Substitutions in a nanobody designed against an ABM domain-containing protein

The target was a bacterial ABM domain-containing protein.

Target sequence: MIIILARINVRPEKRRELRLTFQAIVEQLRKERGCLRANFYQAAENENEFLVVEEWATHKDTNDHLASDLITVLIGAGSLMVRPPEIMIHTVNNSKKFGSDYQ

Starting nanobody, numbered sequentially along the chain: QVQLQESGGGLVQAGGSLRLSCAASGIDGEILFMAWYRQTPGKQRERIAIILSDGRIRYVDSVKGRFTISRDDAKNTMYLQMNSLIPEDTAVYYCNLFELLRGRATFFWGRGTQVTVSS

Backbone model:
Amino acid sequence: MIIILARINVRPEKRRELRLTFQAIVEQLRKERGCLRANFYQAAENENEFLVVEEWATHKDTNDHLASDLITVLIGAGSLMVRPPEIMIHTVNNSKKFGSDYQ
Amino acid sequence: QVQLQESGGGLVQAGGSLRLSCAASGIDGEILFMAWYRQTPGKQRERIAIILSDGRIRYVDSVKGRFTISRDDAKNTMYLQMNSLIPEDTAVYYCNLFELLRGRATFFWGRGTQVTVSS
């Protein structure tokens, strides 16, 4: 499983435009092969800070996604941001749910 | 720090060919992909060809069958063979590289090389 995290700091006057843009893109991402999850979050402590969380089943699906429109959107959206987005990509070798399965 | 240097641009007549090169240096992490973009005045950059780390290649329809992307891993150099050029191919061509280093993914750009196709 692959997790992609993109941290975004928007220019305050561009916040609505960025929010609408990424809300539309996240819906399209969820339809892509191997996308297990795609969400767009606003930080409670900073209204100009956003996080995109993506979860992909395989490296192949992740590479296909990275080769699609996301990078083009990030380039085009750079004018809305105070600095380039911080992108982290994590390979998850093992996952466990904590909760009801132990009760 | 990754640096990209394009070369091979120039003036060519319609129907002609050019080969672009992109030399990459300063790579400390994994290359996720390399790509060619082009930009005409007043328009956004368009990605025209991409080569993934697993060797898969994709093109936009407007260049399929005319352009060929390739990569020499030993030299960290990417190429774009452009055949059957038409005036609509006139643009600045940019090399793009996406690097993964310690979980951080960063894209880098070259300064671009001009291709001009005269009719």

All structures and outcomes described here were predicted by computation, and none was measured in an experiment.

Mutant 1 combined F98W and G103L in the binder's CDR3, and predicted affinity was essentially unchanged. The larger ring at 98 left target L66 for target I71, I75 and I87. The new leucine lay against target M88 and kept the glycine's backbone hydrogen bond to target I89. These extra nonpolar contacts brought no net gain, so the starting sequence remained the working design.

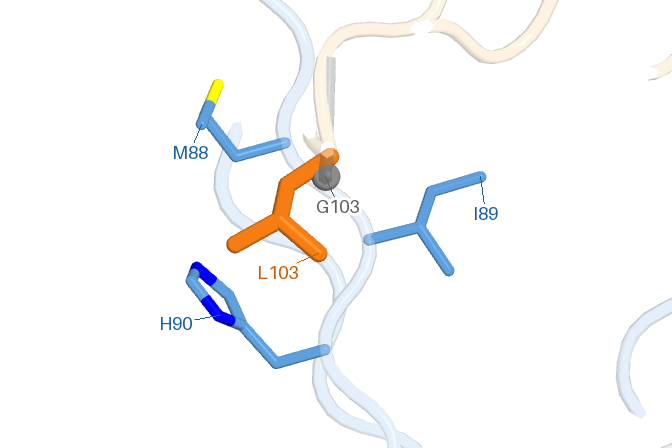
G103L beside target M88, I89 and H90, with the old side chain gray, the new one orange and target residues blue. Here and below, any dashes link polar atoms that lie close in one sampled model; the text counts only contacts that most of the models share.

Mutant 2, with R56N in CDR2 and G103N, was favored by the calculation. Binder R56 had formed a salt bridge with target D64 but lay close to the like charge of target K60; asparagine only grazed D64. Binder N103 preserved the backbone bond to target I89 and added contact with target H90. Relief of repulsion, the added contact or both may have contributed. Both substitutions entered the working design.

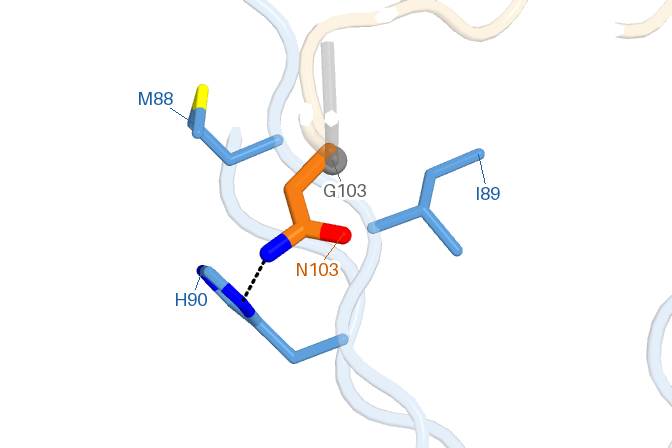
G103N with target M88, I89 and H90.

Mutant 3 carried N56S and L100I and had much lower predicted affinity. Serine made no stable target contact, while isoleucine met target I89 as leucine had. Elsewhere, binder F33 lost target L66 and binder N103 lost target H90. Branching nearer the backbone at 100 may have shifted CDR3. The pair was discarded.

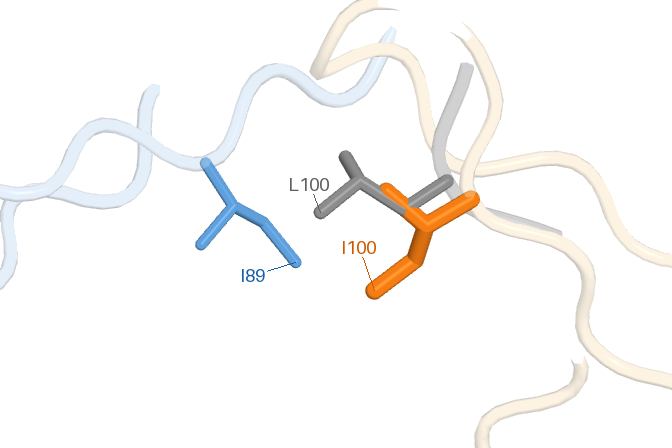
L100I with target I89.

For mutant 4, L52N and F98M, predicted affinity was higher. Leucine had rested on target N63 and A67, and phenylalanine on target L66 and I87; their replacements only brushed N63 and L66, respectively. Framework residue R47 of the binder gained a salt bridge with target D69 while losing contacts at target L66 and A67, and binder R58 lost its bridge to target D64. The binder may have settled differently against the helices, although the contacts do not clearly explain the gain. Both substitutions were carried forward.

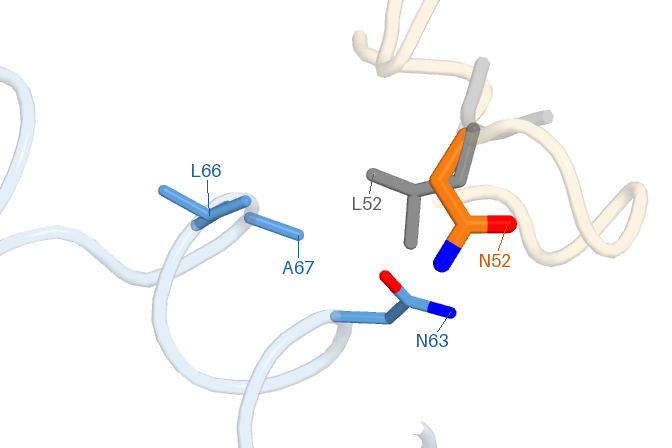
L52N with target N63, L66 and A67.

In mutant 5, D54L with F107V was expected to hurt. Leucine still reached target N63 but could not form the aspartate's hydrogen bond to it. Valine retained target I75, though with less nonpolar surface to offer than phenylalanine. Either change could account for the decline, and neither was kept.

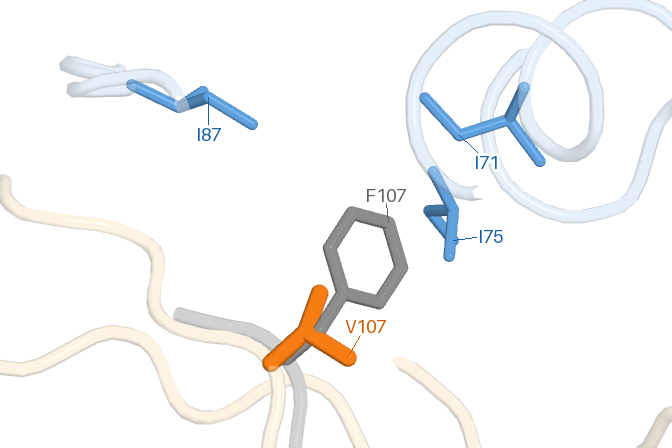
F107V with target I71, I75 and I87.

The calculation strongly disfavored mutant 6, I50T with R104K. Threonine still met target A67, but placed a hydroxyl beside that methyl side chain. Lysine kept target M88 yet lost the arginine's contact and salt bridge with target E86, and the bridge from binder R47 to target D69 also disappeared. Conserving the positive charge was not enough in this pairing.

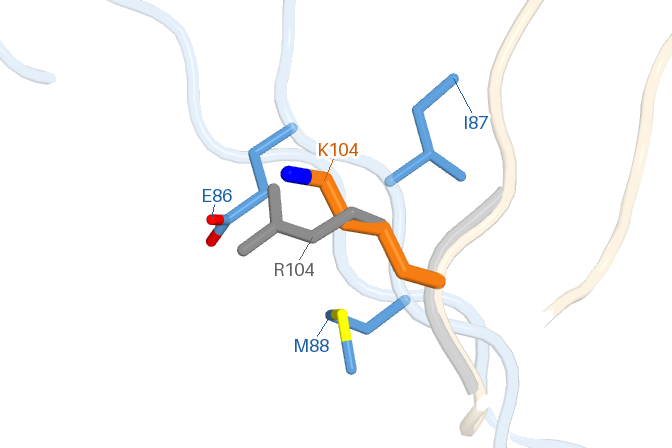
R104K with target E86, I87 and M88.

Mutant 7 paired D54T with F107K, and predicted affinity fell sharply. The binder could not be placed reliably, so the new contacts were unknown. Binder D54 had hydrogen-bonded to target N63, and binder F107 had covered target I75, a nonpolar site where a charged lysine would plausibly be costly.

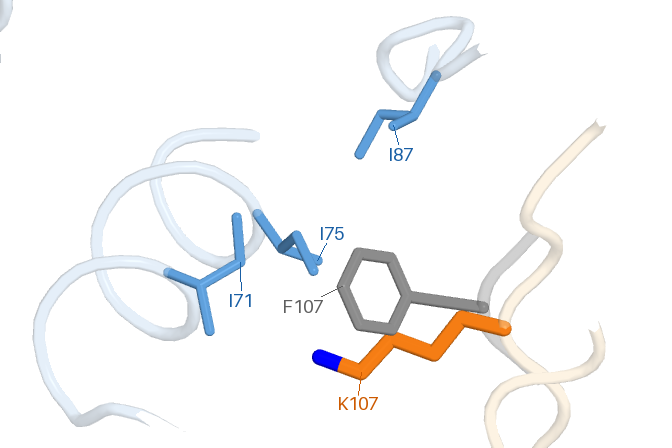
F107K with target I71, I75 and I87.

Mutant 8, L100W with R102S, was expected to hurt considerably. It too yielded no dependable binding geometry. Leucine had sat against target I89, whereas arginine had only skimmed target M88. Tryptophan may have fitted poorly in the leucine's place, but the effects could not be separated.

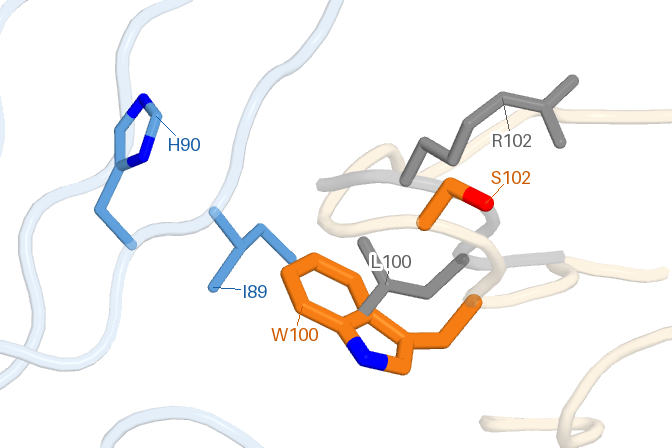
L100W and R102S with target I89 and H90.

With L100I and F107L, mutant 9 had far lower predicted affinity. Contact between position 100 and target I89 became marginal, although L107 reached target I71 as well as I75. Binder L32, F33 and R58 gained contacts around target N63 and A67, but binder F33 lost target L66, binder R47 lost target T72, and binder D54 lost its hydrogen bond. These conservative substitutions apparently shifted the wider interface.

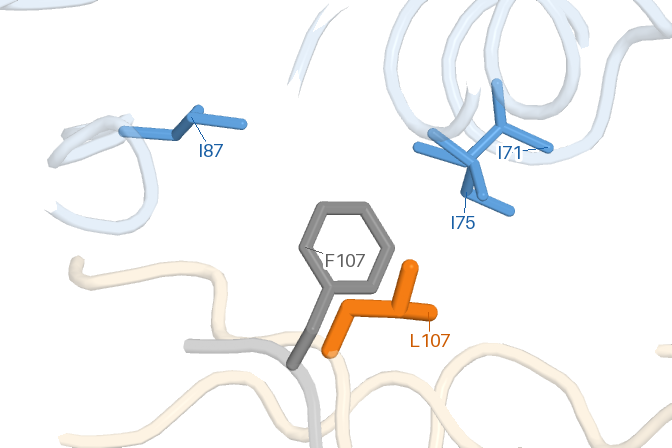
F107L with target I71, I75 and I87.

Mutant 10 introduced R58F and L100F and was heavily disfavored by the calculation. Position 58 went from light contact with target A67 and S68 to nothing persistent, and F100 still met target I89. These small differences did not explain so large a drop. The working design remained mutant 4.

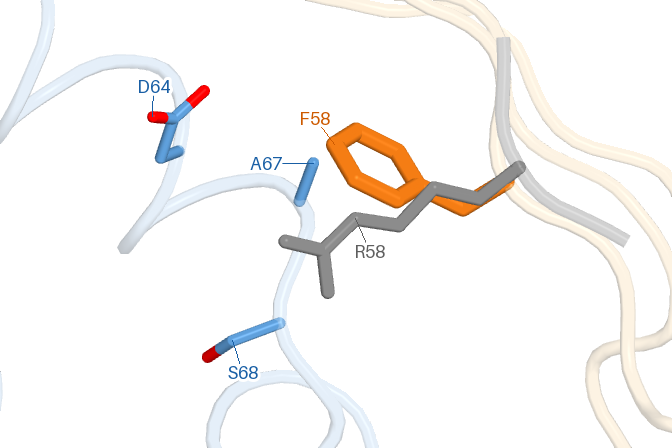
R58F with target D64, A67 and S68.

Mutant 11, F33T in CDR1 with S53T in CDR2, was expected to help. The smaller T33 maintained contact with target L66. Position 53, with an added methyl group, now sat firmly against target N63, as did binder N52. Removing the ring and enlarging the serine may together have let the loops fit this helix more closely. This mutant became the working design.

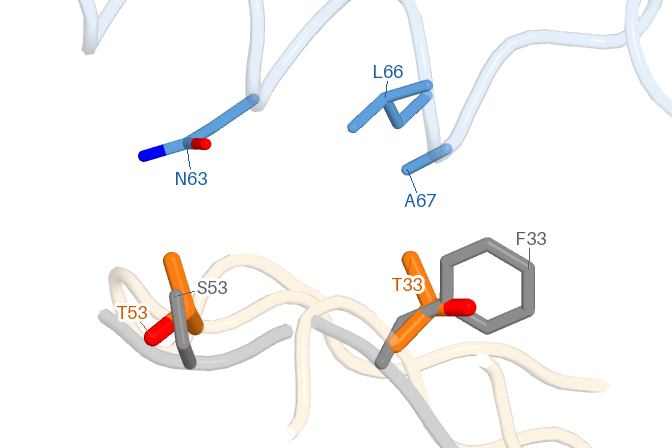
F33T and S53T with target N63, L66 and A67.

Mutant 12 contained T53V and R58K, and predicted affinity stayed about level. Valine, similar in shape to threonine, met target N63 in the same way, suggesting that the hydroxyl was dispensable. Lysine traded the arginine's contacts with target A67 and S68 for a salt bridge with target D69. The pair was not adopted.

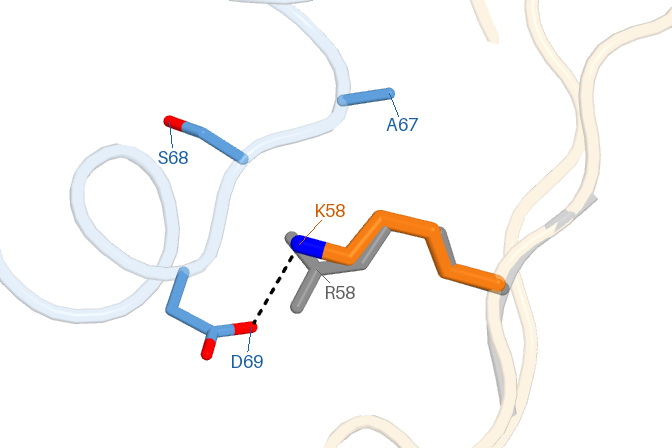
R58K with target A67, S68 and D69.

Predicted affinity was lower for mutant 13, T33G with R104I. Glycine had no side chain to meet target L66, and isoleucine only grazed target I87 and M88, where arginine had lain against M88. Binder L32 also lost L66, and binder N52 lost its contact and hydrogen bond with target N63. Both the helical and strand sides of the site appeared to loosen.

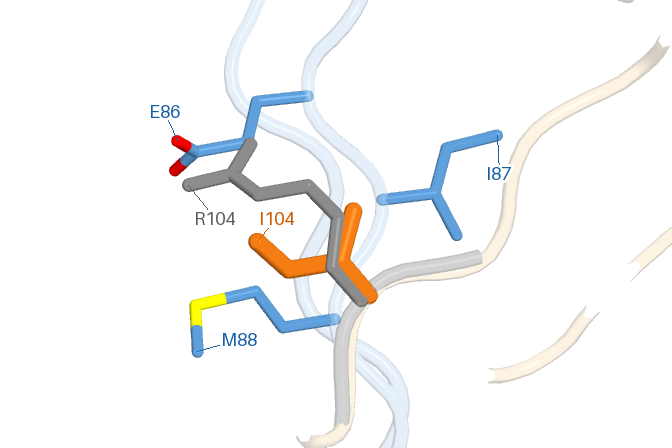
R104I with target E86, I87 and M88.

L32W and R104N, in mutant 14, were strongly disfavored by the calculation. Tryptophan kept target L66 and extended to target I89, while asparagine retained target M88. However, binder T33 lost L66, and binder N52 again lost its hold on target N63. The bulky ring may have displaced its neighbors, though the N52 loss had also accompanied R104I.

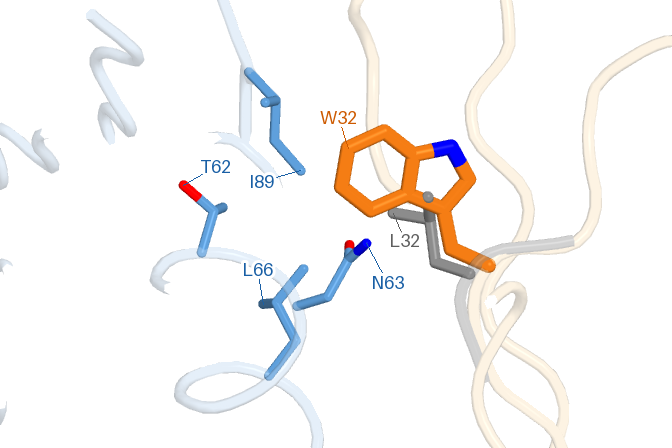
L32W with target T62, N63, L66 and I89.

Mutant 15 combined L100F and R104G, and predicted affinity dropped steeply. No trustworthy arrangement of the complex emerged. The original side chains had met neighboring strand residues, target I89 and M88 respectively, so altering both may have undermined the seating of CDR3.

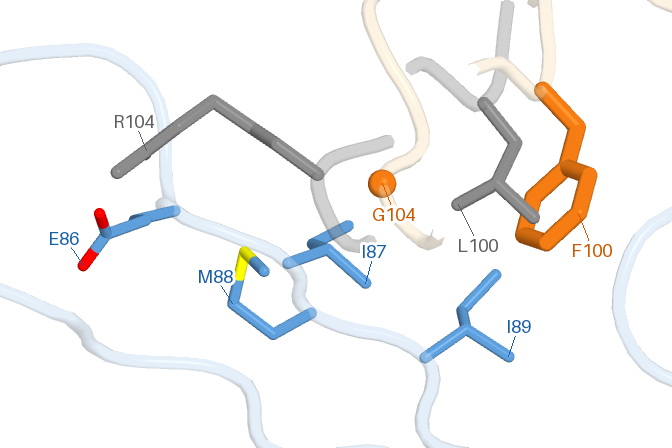
R104G and L100F with target E86, I87, M88 and I89.

Mutant 16, N56H with N103F, was expected to hurt. Histidine preserved the hydrogen bond that N56 by then made to target D64, and binder N52 gained one to the same residue. Phenylalanine kept the backbone bond to target I89 and still lay against target H90, but lacked the asparagine's hydrogen bond to H90. That loss was a plausible cause, although it was not isolated.

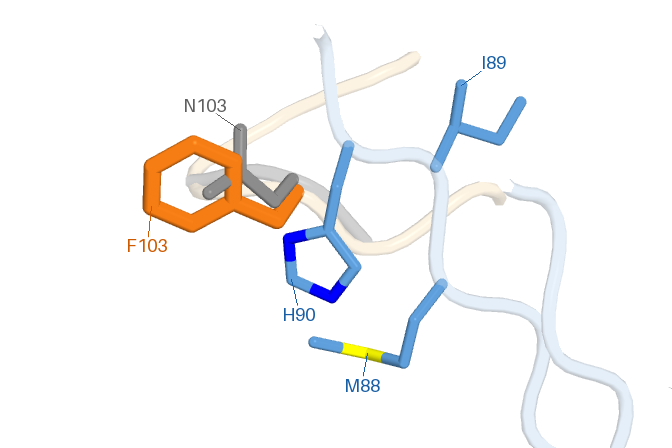
N103F with target M88, I89 and H90.

For mutant 17, I50M with R104F, predicted affinity was much lower. Methionine retained target A67, and phenylalanine covered target E86 as well as M88, placing a nonpolar ring beside an acid. Binder L32 and T33 both lost target L66, and binder N52 lost its hydrogen bond to the backbone of target N63. These losses may have outweighed the added strand contact.

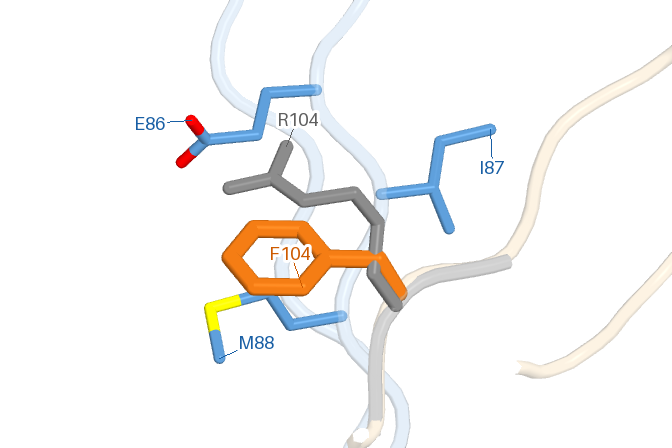
R104F with target E86, I87 and M88.

Mutant 18 carried R58K and M98L, and the calculation was largely indifferent to it. Leucine met target L66 as methionine had. Lysine loosened the contacts with target A67 and S68 and this time only brushed target D69. Both positions seemed to tolerate similar side chains, and the working design was retained.

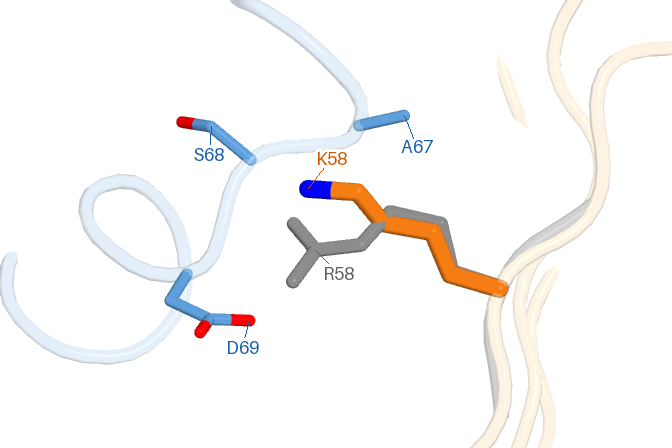
R58K with target A67, S68 and D69.

The best design overall was mutant 11, which carried F33T, L52N, S53T, R56N, F98M and G103N. Its predicted affinity was far higher than that of the starting nanobody, and its interface was modelled with confidence.

Final sequence: QVQLQESGGGLVQAGGSLRLSCAASGIDGEILTMAWYRQTPGKQRERIAIINTDGNIRYVDSVKGRFTISRDDAKNTMYLQMNSLIPEDTAVYYCNLMELLRNRATFFWGRGTQVTVSS

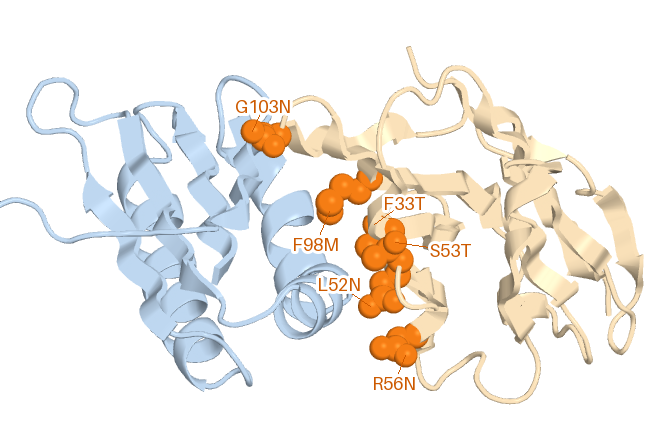
The final complex, with the target pale blue, the binder pale orange and side chains that differ from the start as orange spheres.

On the target's helical surface, the predictions favored compact polar side chains facing N63 and D64: binder N52, T53, D54 and N56, with valine apparently tolerated at 53. Target L66 was covered by moderately sized residues, binder L32, T33 and methionine or leucine at 98, and target A67 by binder I50. Binder R47 hydrogen-bonded to the backbone of target A67 and S68 and paired with target D69, while position 58 accepted arginine or lysine. The nonpolar patch at target I71 and I75 suited aromatic residues, with binder F107 meeting both and binder W109 meeting I75.

Along the target strand, the predictions favored backbone pairing of binder N103 with target I89 and binder A105 with target I87, a side chain at 103 able to hydrogen-bond to target H90, leucine at 100 against target I89, and arginine at 104 against target M88. Every mutant that replaced binder L100, R104, F107, I50 or D54 had lower predicted affinity, as did those with glycine at 33 or tryptophan at 32. Because substitutions were always made in pairs, these are changes to avoid provisionally, with the most repeated evidence at 100 and 104. Added bulk or extra nonpolar contact was not in itself favored.